# Refining a minibinder against a bacterial glycoside hydrolase

The starting design was a helical minibinder of 66 residues, modelled against a bacterial glycoside hydrolase family protein.

Target sequence: PITRERARELAINLLEQQYGACVRDSLGDTRVHAAEFAQAVDFAGQYGCGAWRGSSMLARTRAGDYAGACHSYLSWRFMTSTQPLQGFSAYRWDDAGRPTRWRFDCSAPGNKVCRGVWTRQQVRHAACMEAQP

Starting binder: MSEIARRFYIFLERIRDHPEQVPLSEEQKEDLRAVLEYMLQGINPLDGSPVTEEQKKLIRKVLKIL

The two are predicted to dock like this:
Amino acid sequence: PITRERARELAINLLEQQYGACVRDSLGDTRVHAAEFAQAVDFAGQYGCGAWRGSSMLARTRAGDYAGACHSYLSWRFMTSTQPLQGFSAYRWDDAGRPTRWRFDCSAPGNKVCRGVWTRQQVRHAACMEAQP
Amino acid sequence: MSEIARRFYIFLERIRDHPEQVPLSEEQKEDLRAVLEYMLQGINPLDGSPVTEEQKKLIRKVLKIL
Repeated sequence: PITRERARELAINLLEQQYGACVRDSLGDTRVHAAEFAQAVDFAGQYGCGAWRGSSMLARTRAGDYAGACHSYLSWRFMTSTQPLQGFSAYRWDDAGRPTRWRFDCSAPGNKVCRGVWTRQQVRHAACMEAQP
Repeated sequence: MSEIARRFYIFLERIRDHPEQVPLSEEQKEDLRAVLEYMLQGINPLDGSPVTEEQKKLIRKVLKIL
């Protein structure tokens, strides 16, 4: 087997190649600051490339609404469940109108459920906004 | 476990569950195989954290897909 140092290098390169390539391809000819790119790659690492490709962050960036793109990170603040957990609200329904998916707003003040999700998005938002003129 | 090590396991889970969403070149498959074989020895190279038996199961499943 390879050394730990070499394994670490390969693992990092694989992650960068996957998420960086995804974000770069999705942007096409759209140029962004390095900080904006870094936040997009970080987001894609957490939520997946599909989530980034379908996001308002990407759509608004490509439309030239860079501040609006930054604000879109704040929408990604929910913890979801397929069960009706206490404190969670239904947000998807089947054809018969029965709830099938529930979510908790992690930005809710004082919650002990998922403050980390919200804090993480606030950091992304701030870093994105810092890159704006 | 560090954030980067966690992201690597998420990447592996995506390969296990949705391989069509994670296209890999032959070179990338070779690199990933080498990393996974290293990790089967019990250490995550990204942060030095131990690789649990559940994580080894994930690794073996991904190796079968490659």

All structures and outcomes here were computed, so experiments might show different binding effects.

The binder lay mainly along the target helix bearing A7, L10, A11, L14 and L15. From binder helix 1, I4, F8 and F11 rested on target L15, while E3 formed a salt bridge with target R120. Helix 2 contributed Q28, D31, L32, V35 and Y38, and the following loop added P45 and L46. This design was the first baseline, the best so far, against which variants were compared.

## 1. R6H

Binder R6, in helix 1, had no lasting contact with the target. R6H was called neutral for predicted binding, and the baseline stayed. Histidine made no stable contact either, which probably explained the indifference.

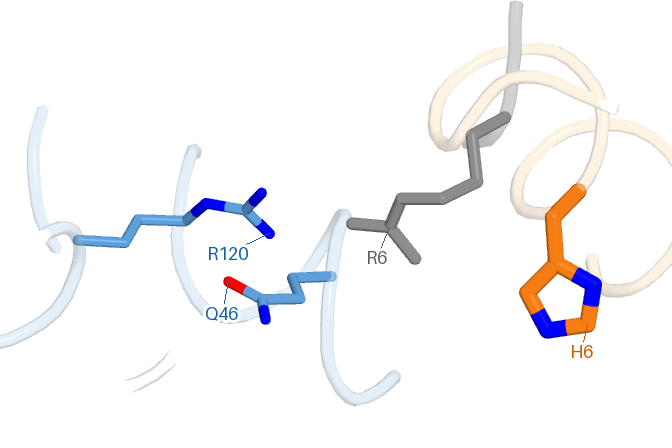
R6H beside target Q46 and R120, with the old side chain gray, the new one orange and target residues blue. Throughout, dashed lines are the polar contacts of just the one model drawn; the description keeps to bonds found in a majority of the models.

## 2. P23V, L24F and D47S

Binder loop residues P23 and L24 lacked stable target contacts, and D47 only grazed target R4. The prediction for this trio was flat binding, and it was not kept. V23 and F24 brushed target Q18, S47 still grazed target R4, and binder L46 reached target R8. These additions were apparently too marginal to matter.

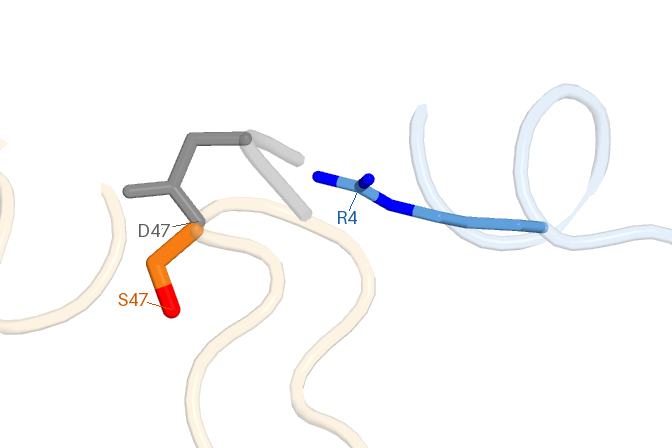
D47S beside target R4.

## 3. I10D and P23K

Neither binder I10, in helix 1, nor P23 engaged the target consistently. Here the mutations kept predicted binding steady, leaving the baseline in place. D10 found no partner and K23 merely skimmed target Q18, so the new charges probably had little to act on.

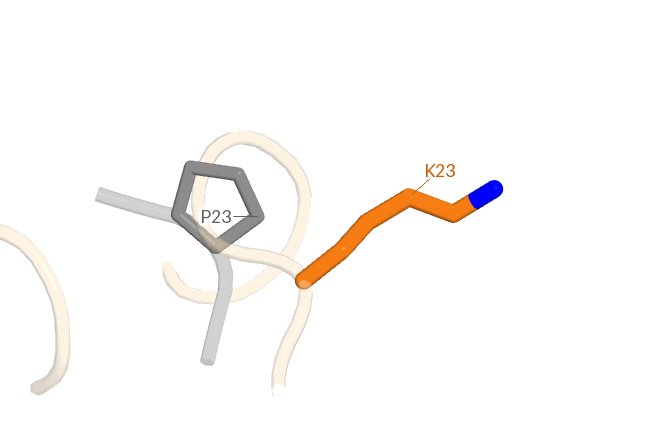
P23K, with no target residue near enough to draw.

## 4. L24F

Binder L24, which had no regular target partner, was now mutated alone. The modelled interaction was essentially unaffected, and the baseline stood. Phenylalanine also stayed clear of the target, suggesting that this loop could accommodate another large hydrophobic residue.

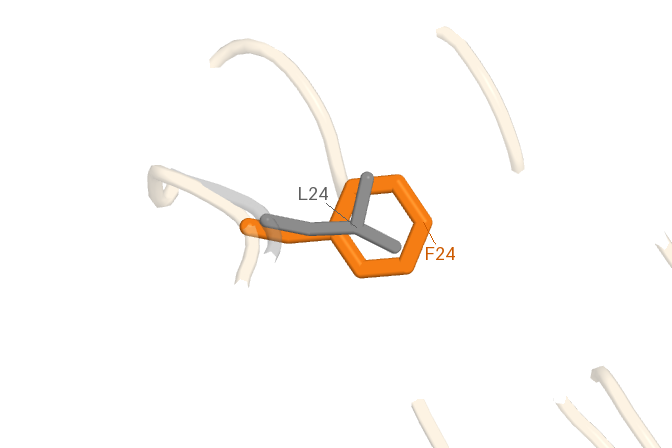
L24F with the old binder overlaid on the new pose, and no target residue near enough to draw.

## 5. I4E, L46F and Q55E

Binder I4 rested on target L15, and L46 on target A11 and I12, while Q55 in helix 3 had no steady contact. The combination was a winner for predicted binding and became the baseline. E4 formed a salt bridge with target R8, and F46 covered target R8, A11 and I12. E55 remained unengaged. Charge pairing and broader packing were both plausible causes, but neither was isolated.

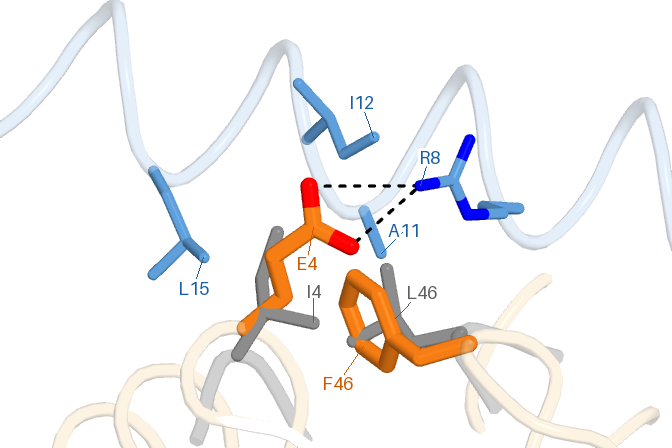
L46F and I4E with target R8, A11, I12 and L15.

## 6. F11E and F46N

Binder F11 lay against target L15, Q18 and Y19, and F46 against target R8, A11 and I12. The call was that predicted binding went down, so both phenylalanines stayed. E11 lost target Q18, N46 only brushed its neighbors, and the salt bridges from binder E4 to target R8 and binder R7 to target D42 disappeared. Polar side chains probably suited these largely hydrophobic patches poorly.

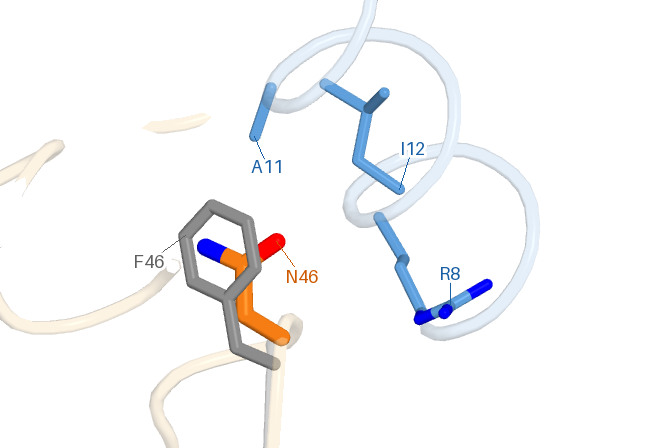
F46N near target R8, A11 and I12, with the old binder overlaid on the new pose.

## 7. V22H and L32W

Binder V22, in a loop, grazed target Q18, and L32 in helix 2 sat on target L14. Here the pair lowered predicted binding sharply and was discarded. H22 and W32 kept the same partners, so the contacts did not explain the loss. Tryptophan may have been too bulky, though it was not tested alone.

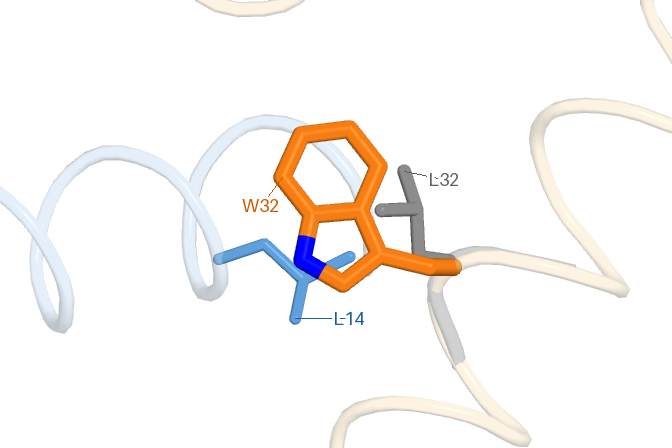
L32W beside target L14, with the old binder overlaid on the new pose.

## 8. F8Y

Binder F8, in helix 1, covered target A11 and L15. The computed interaction with this variant hardly changed, and F8 was retained. Tyrosine covered the same residues, suggesting that the ring did the work and the hydroxyl added little.

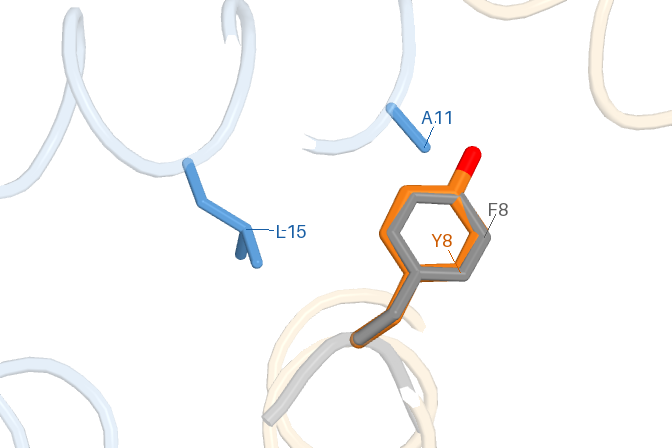
F8Y with target A11 and L15.

## 9. F11S, R14A and V22T

Binder F11 touched target L15, Q18 and Y19, and V22 grazed target Q18. Binder R14, in helix 1, hydrogen-bonded to target Y19 and the backbone of target G45, Q46 and Y47. This variant lost heavily in predicted binding and was dropped. T22 settled against target Q18, but S11 retained only target Y19 and A14 reached nothing. The shortened side chains had probably given up both packing and a polar anchor.

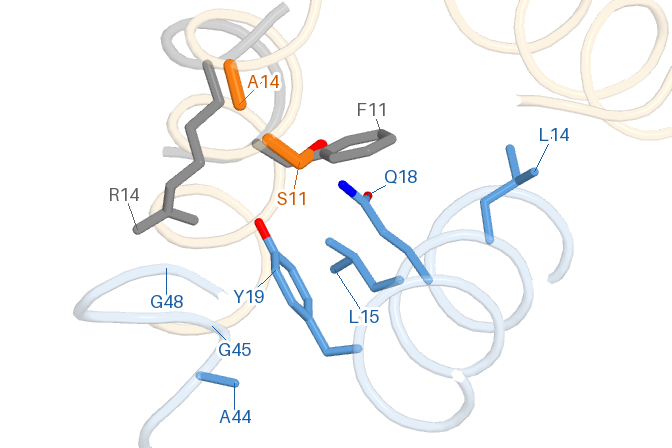
F11S and R14A with target residues including L15, Q18, Y19 and G45.

## 10. F11M

Binder F11, lying on target L15, Q18 and Y19, was next changed alone. Predicted binding went up, making this the new baseline. Methionine kept the same partners, while binder R6, R7 and V22 gained packing against target R120, L15 and Q18, respectively, and F46 slipped off target R8. A flexible hydrophobic chain may have let its neighbors settle closer, without the polarity of glutamate or serine.

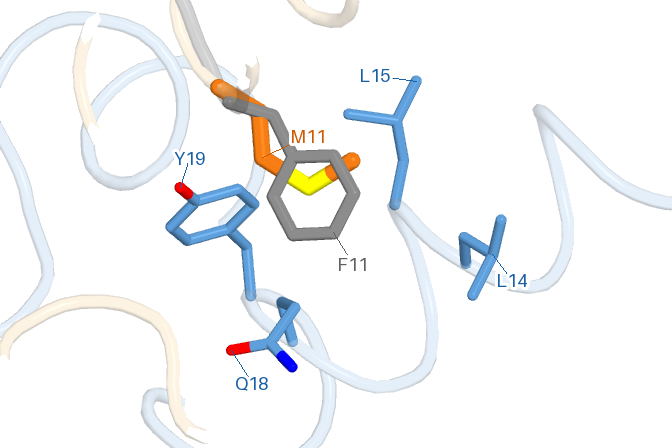
F11M with target L14, L15, Q18 and Y19.

## 11. E4R, D31I and Y38H

Binder E4 paired with target R8 and touched target I12. In helix 2, D31 lay on target L10 and L14, and Y38 on target I2, T3, R4 and A7. Here the mutations greatly lowered predicted binding, and none was kept. The new arginine faced target R8, replacing attraction with likely repulsion. I31 kept its partners, while H38 lost target T3 but hydrogen-bonded to the target I2 backbone. Binder M11 also left target Q18 and Y19. Charge reversal was a natural suspect, though not isolated.

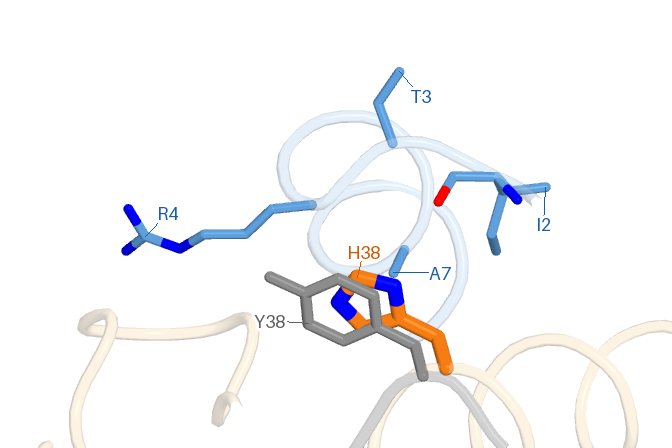
Y38H with target I2, T3, R4 and A7.

## 12. L24H

In the current baseline, binder L24 made glancing contact with target Q18. The modelled interaction suffered badly with L24H, so leucine stayed. Histidine had no steady contact, and binder V22 lost its packing on target Q18. Since phenylalanine had been tolerated earlier, the loop may have needed a hydrophobic residue of suitable shape to hold its position.

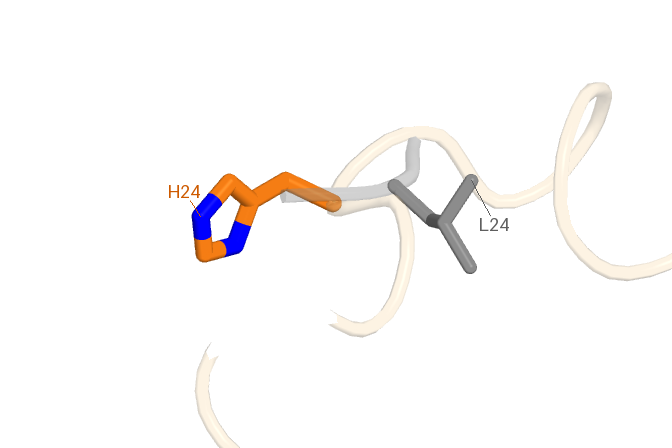
L24H with the old binder overlaid on the new pose, and no target residue near enough to draw.

## 13. L24I, V35Y and D47T

Binder V35, in helix 2, rested on target L10 and A11, while L24 and D47 skimmed target Q18 and R4, respectively. The set was a heavy loser for predicted binding and was rejected. I24 and T47 remained marginal, and Y35 exchanged target L10 for A7. Some contacts appeared elsewhere, but binder E4 lost its salt bridge and F46 its backbone hydrogen bond to target R4. The large ring may have displaced the binder, although the other mutations could have contributed.

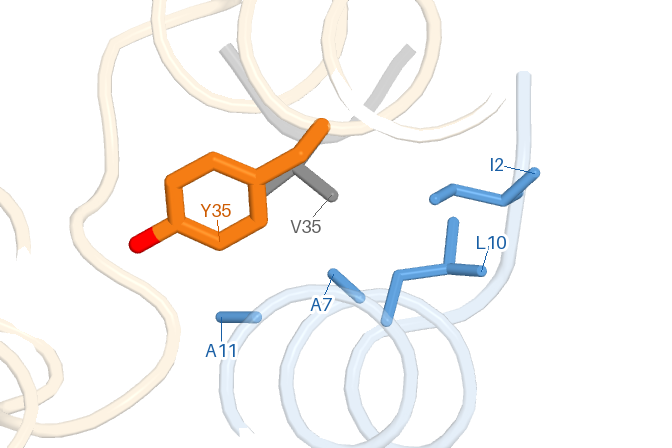
V35Y with target I2, A7, L10 and A11.

## 14. R6K and I10A

By now binder R6 pressed against the like-charged target R120, and I10 against target Q46. The call was for stronger predicted binding, and the pair entered the baseline. K6 stayed near target R120 without packing on it, A10 only brushed target G45 and Q46, and binder R14 gained contact with target G48. Smaller side chains may have eased crowding, though neither mutation was tried alone and earlier substitutions here had been neutral on the starting design.

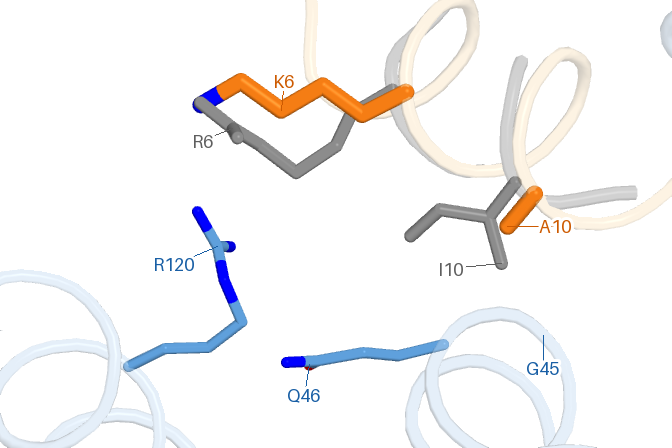
R6K and I10A with target G45, Q46 and R120.

## 15. F8Y, L24I and Q28L

Binder F8 covered target A11 and L15, and L24 grazed target Q18. Q28, in helix 2, touched target L14 and hydrogen-bonded to target Q17. Here the mutations cut predicted binding steeply, and the baseline held. Y8 kept its partners, I24 lost contact, and L28 touched target L14 and Q17 without the hydrogen bond. Binder R7 also lost its bonds to target D42. Because F8Y alone had earlier been neutral, suspicion fell mainly on the other mutations.

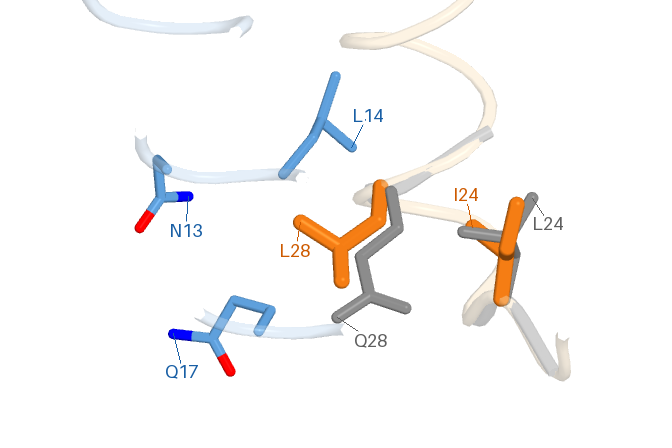
Q28L and L24I with target N13, L14 and Q17, the old binder overlaid on the new pose.

## 16. E3P and V35I

Binder E3 formed a salt bridge with target R120, and V35 sat on target A7, L10 and A11. The computed interaction suffered greatly, so neither mutation was carried forward. P3 only grazed target R120, I35 lost target A7, and binder E4 left target R8 and I12. Proline removed a charge and may have distorted helix 1, while isoleucine may have fitted less snugly than valine.

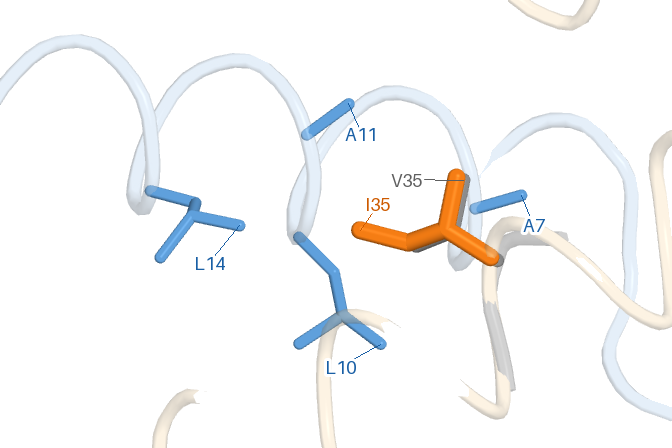
V35I with target A7, L10, A11 and L14.

## 17. D31M

Binder D31 lay against target L10 and L14. D31M proved a large loss for predicted binding, and aspartate stayed. Methionine touched the same leucines, but binder V35 lost target A7, a small change that hardly explained the outcome. With D31I also in an unfavorable variant, hydrophobic neighbors seemed insufficient reason to put a hydrophobic residue here.

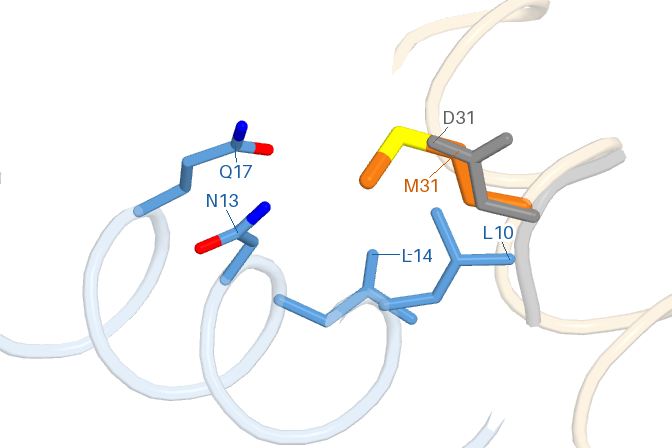
D31M with target L10, N13, L14 and Q17.

## The resulting design

The best design was variant 14, carrying I4E, R6K, I10A, F11M, L46F and Q55E. Its predicted binding was far better than that of the start, and its interface was modelled with confidence.

Final binder: MSEEAKRFYAMLERIRDHPEQVPLSEEQKEDLRAVLEYMLQGINPFDGSPVTEEEKKLIRKVLKIL

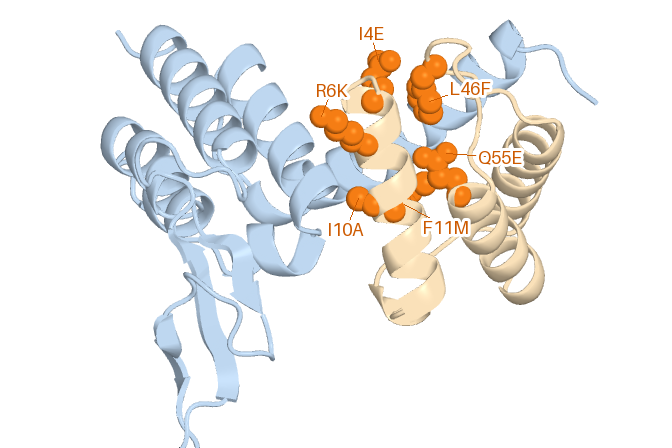
The final complex, with the target pale blue, the binder pale orange and side chains differing from the start as orange spheres.

The predictions favored hydrophobic cover along the target helix: an aromatic ring at binder position 8, methionine at 11, leucine at 32, a compact valine at 35, tyrosine at 38 and phenylalanine at 46. Polar residues framed this core. Binder E3 and E4 paired with target R120 and R8, binder R7 with target D42, and binder Q28 with target Q17, while binder R14 bonded to target Y19 and the backbone of target G45 and Q46. The models also favored keeping binder L24 and D31, and trimming positions 6 and 10 together.

Histidine at binder position 24 and methionine at 31 were the clearest things to avoid. With less certainty, since the mutations came in groups, the predictions also disfavored polar residues at 11 and 46, extra bulk at 32 and 35, proline at 3, positive charge at 4, and loss of the hydrogen bonds from 14 and 28.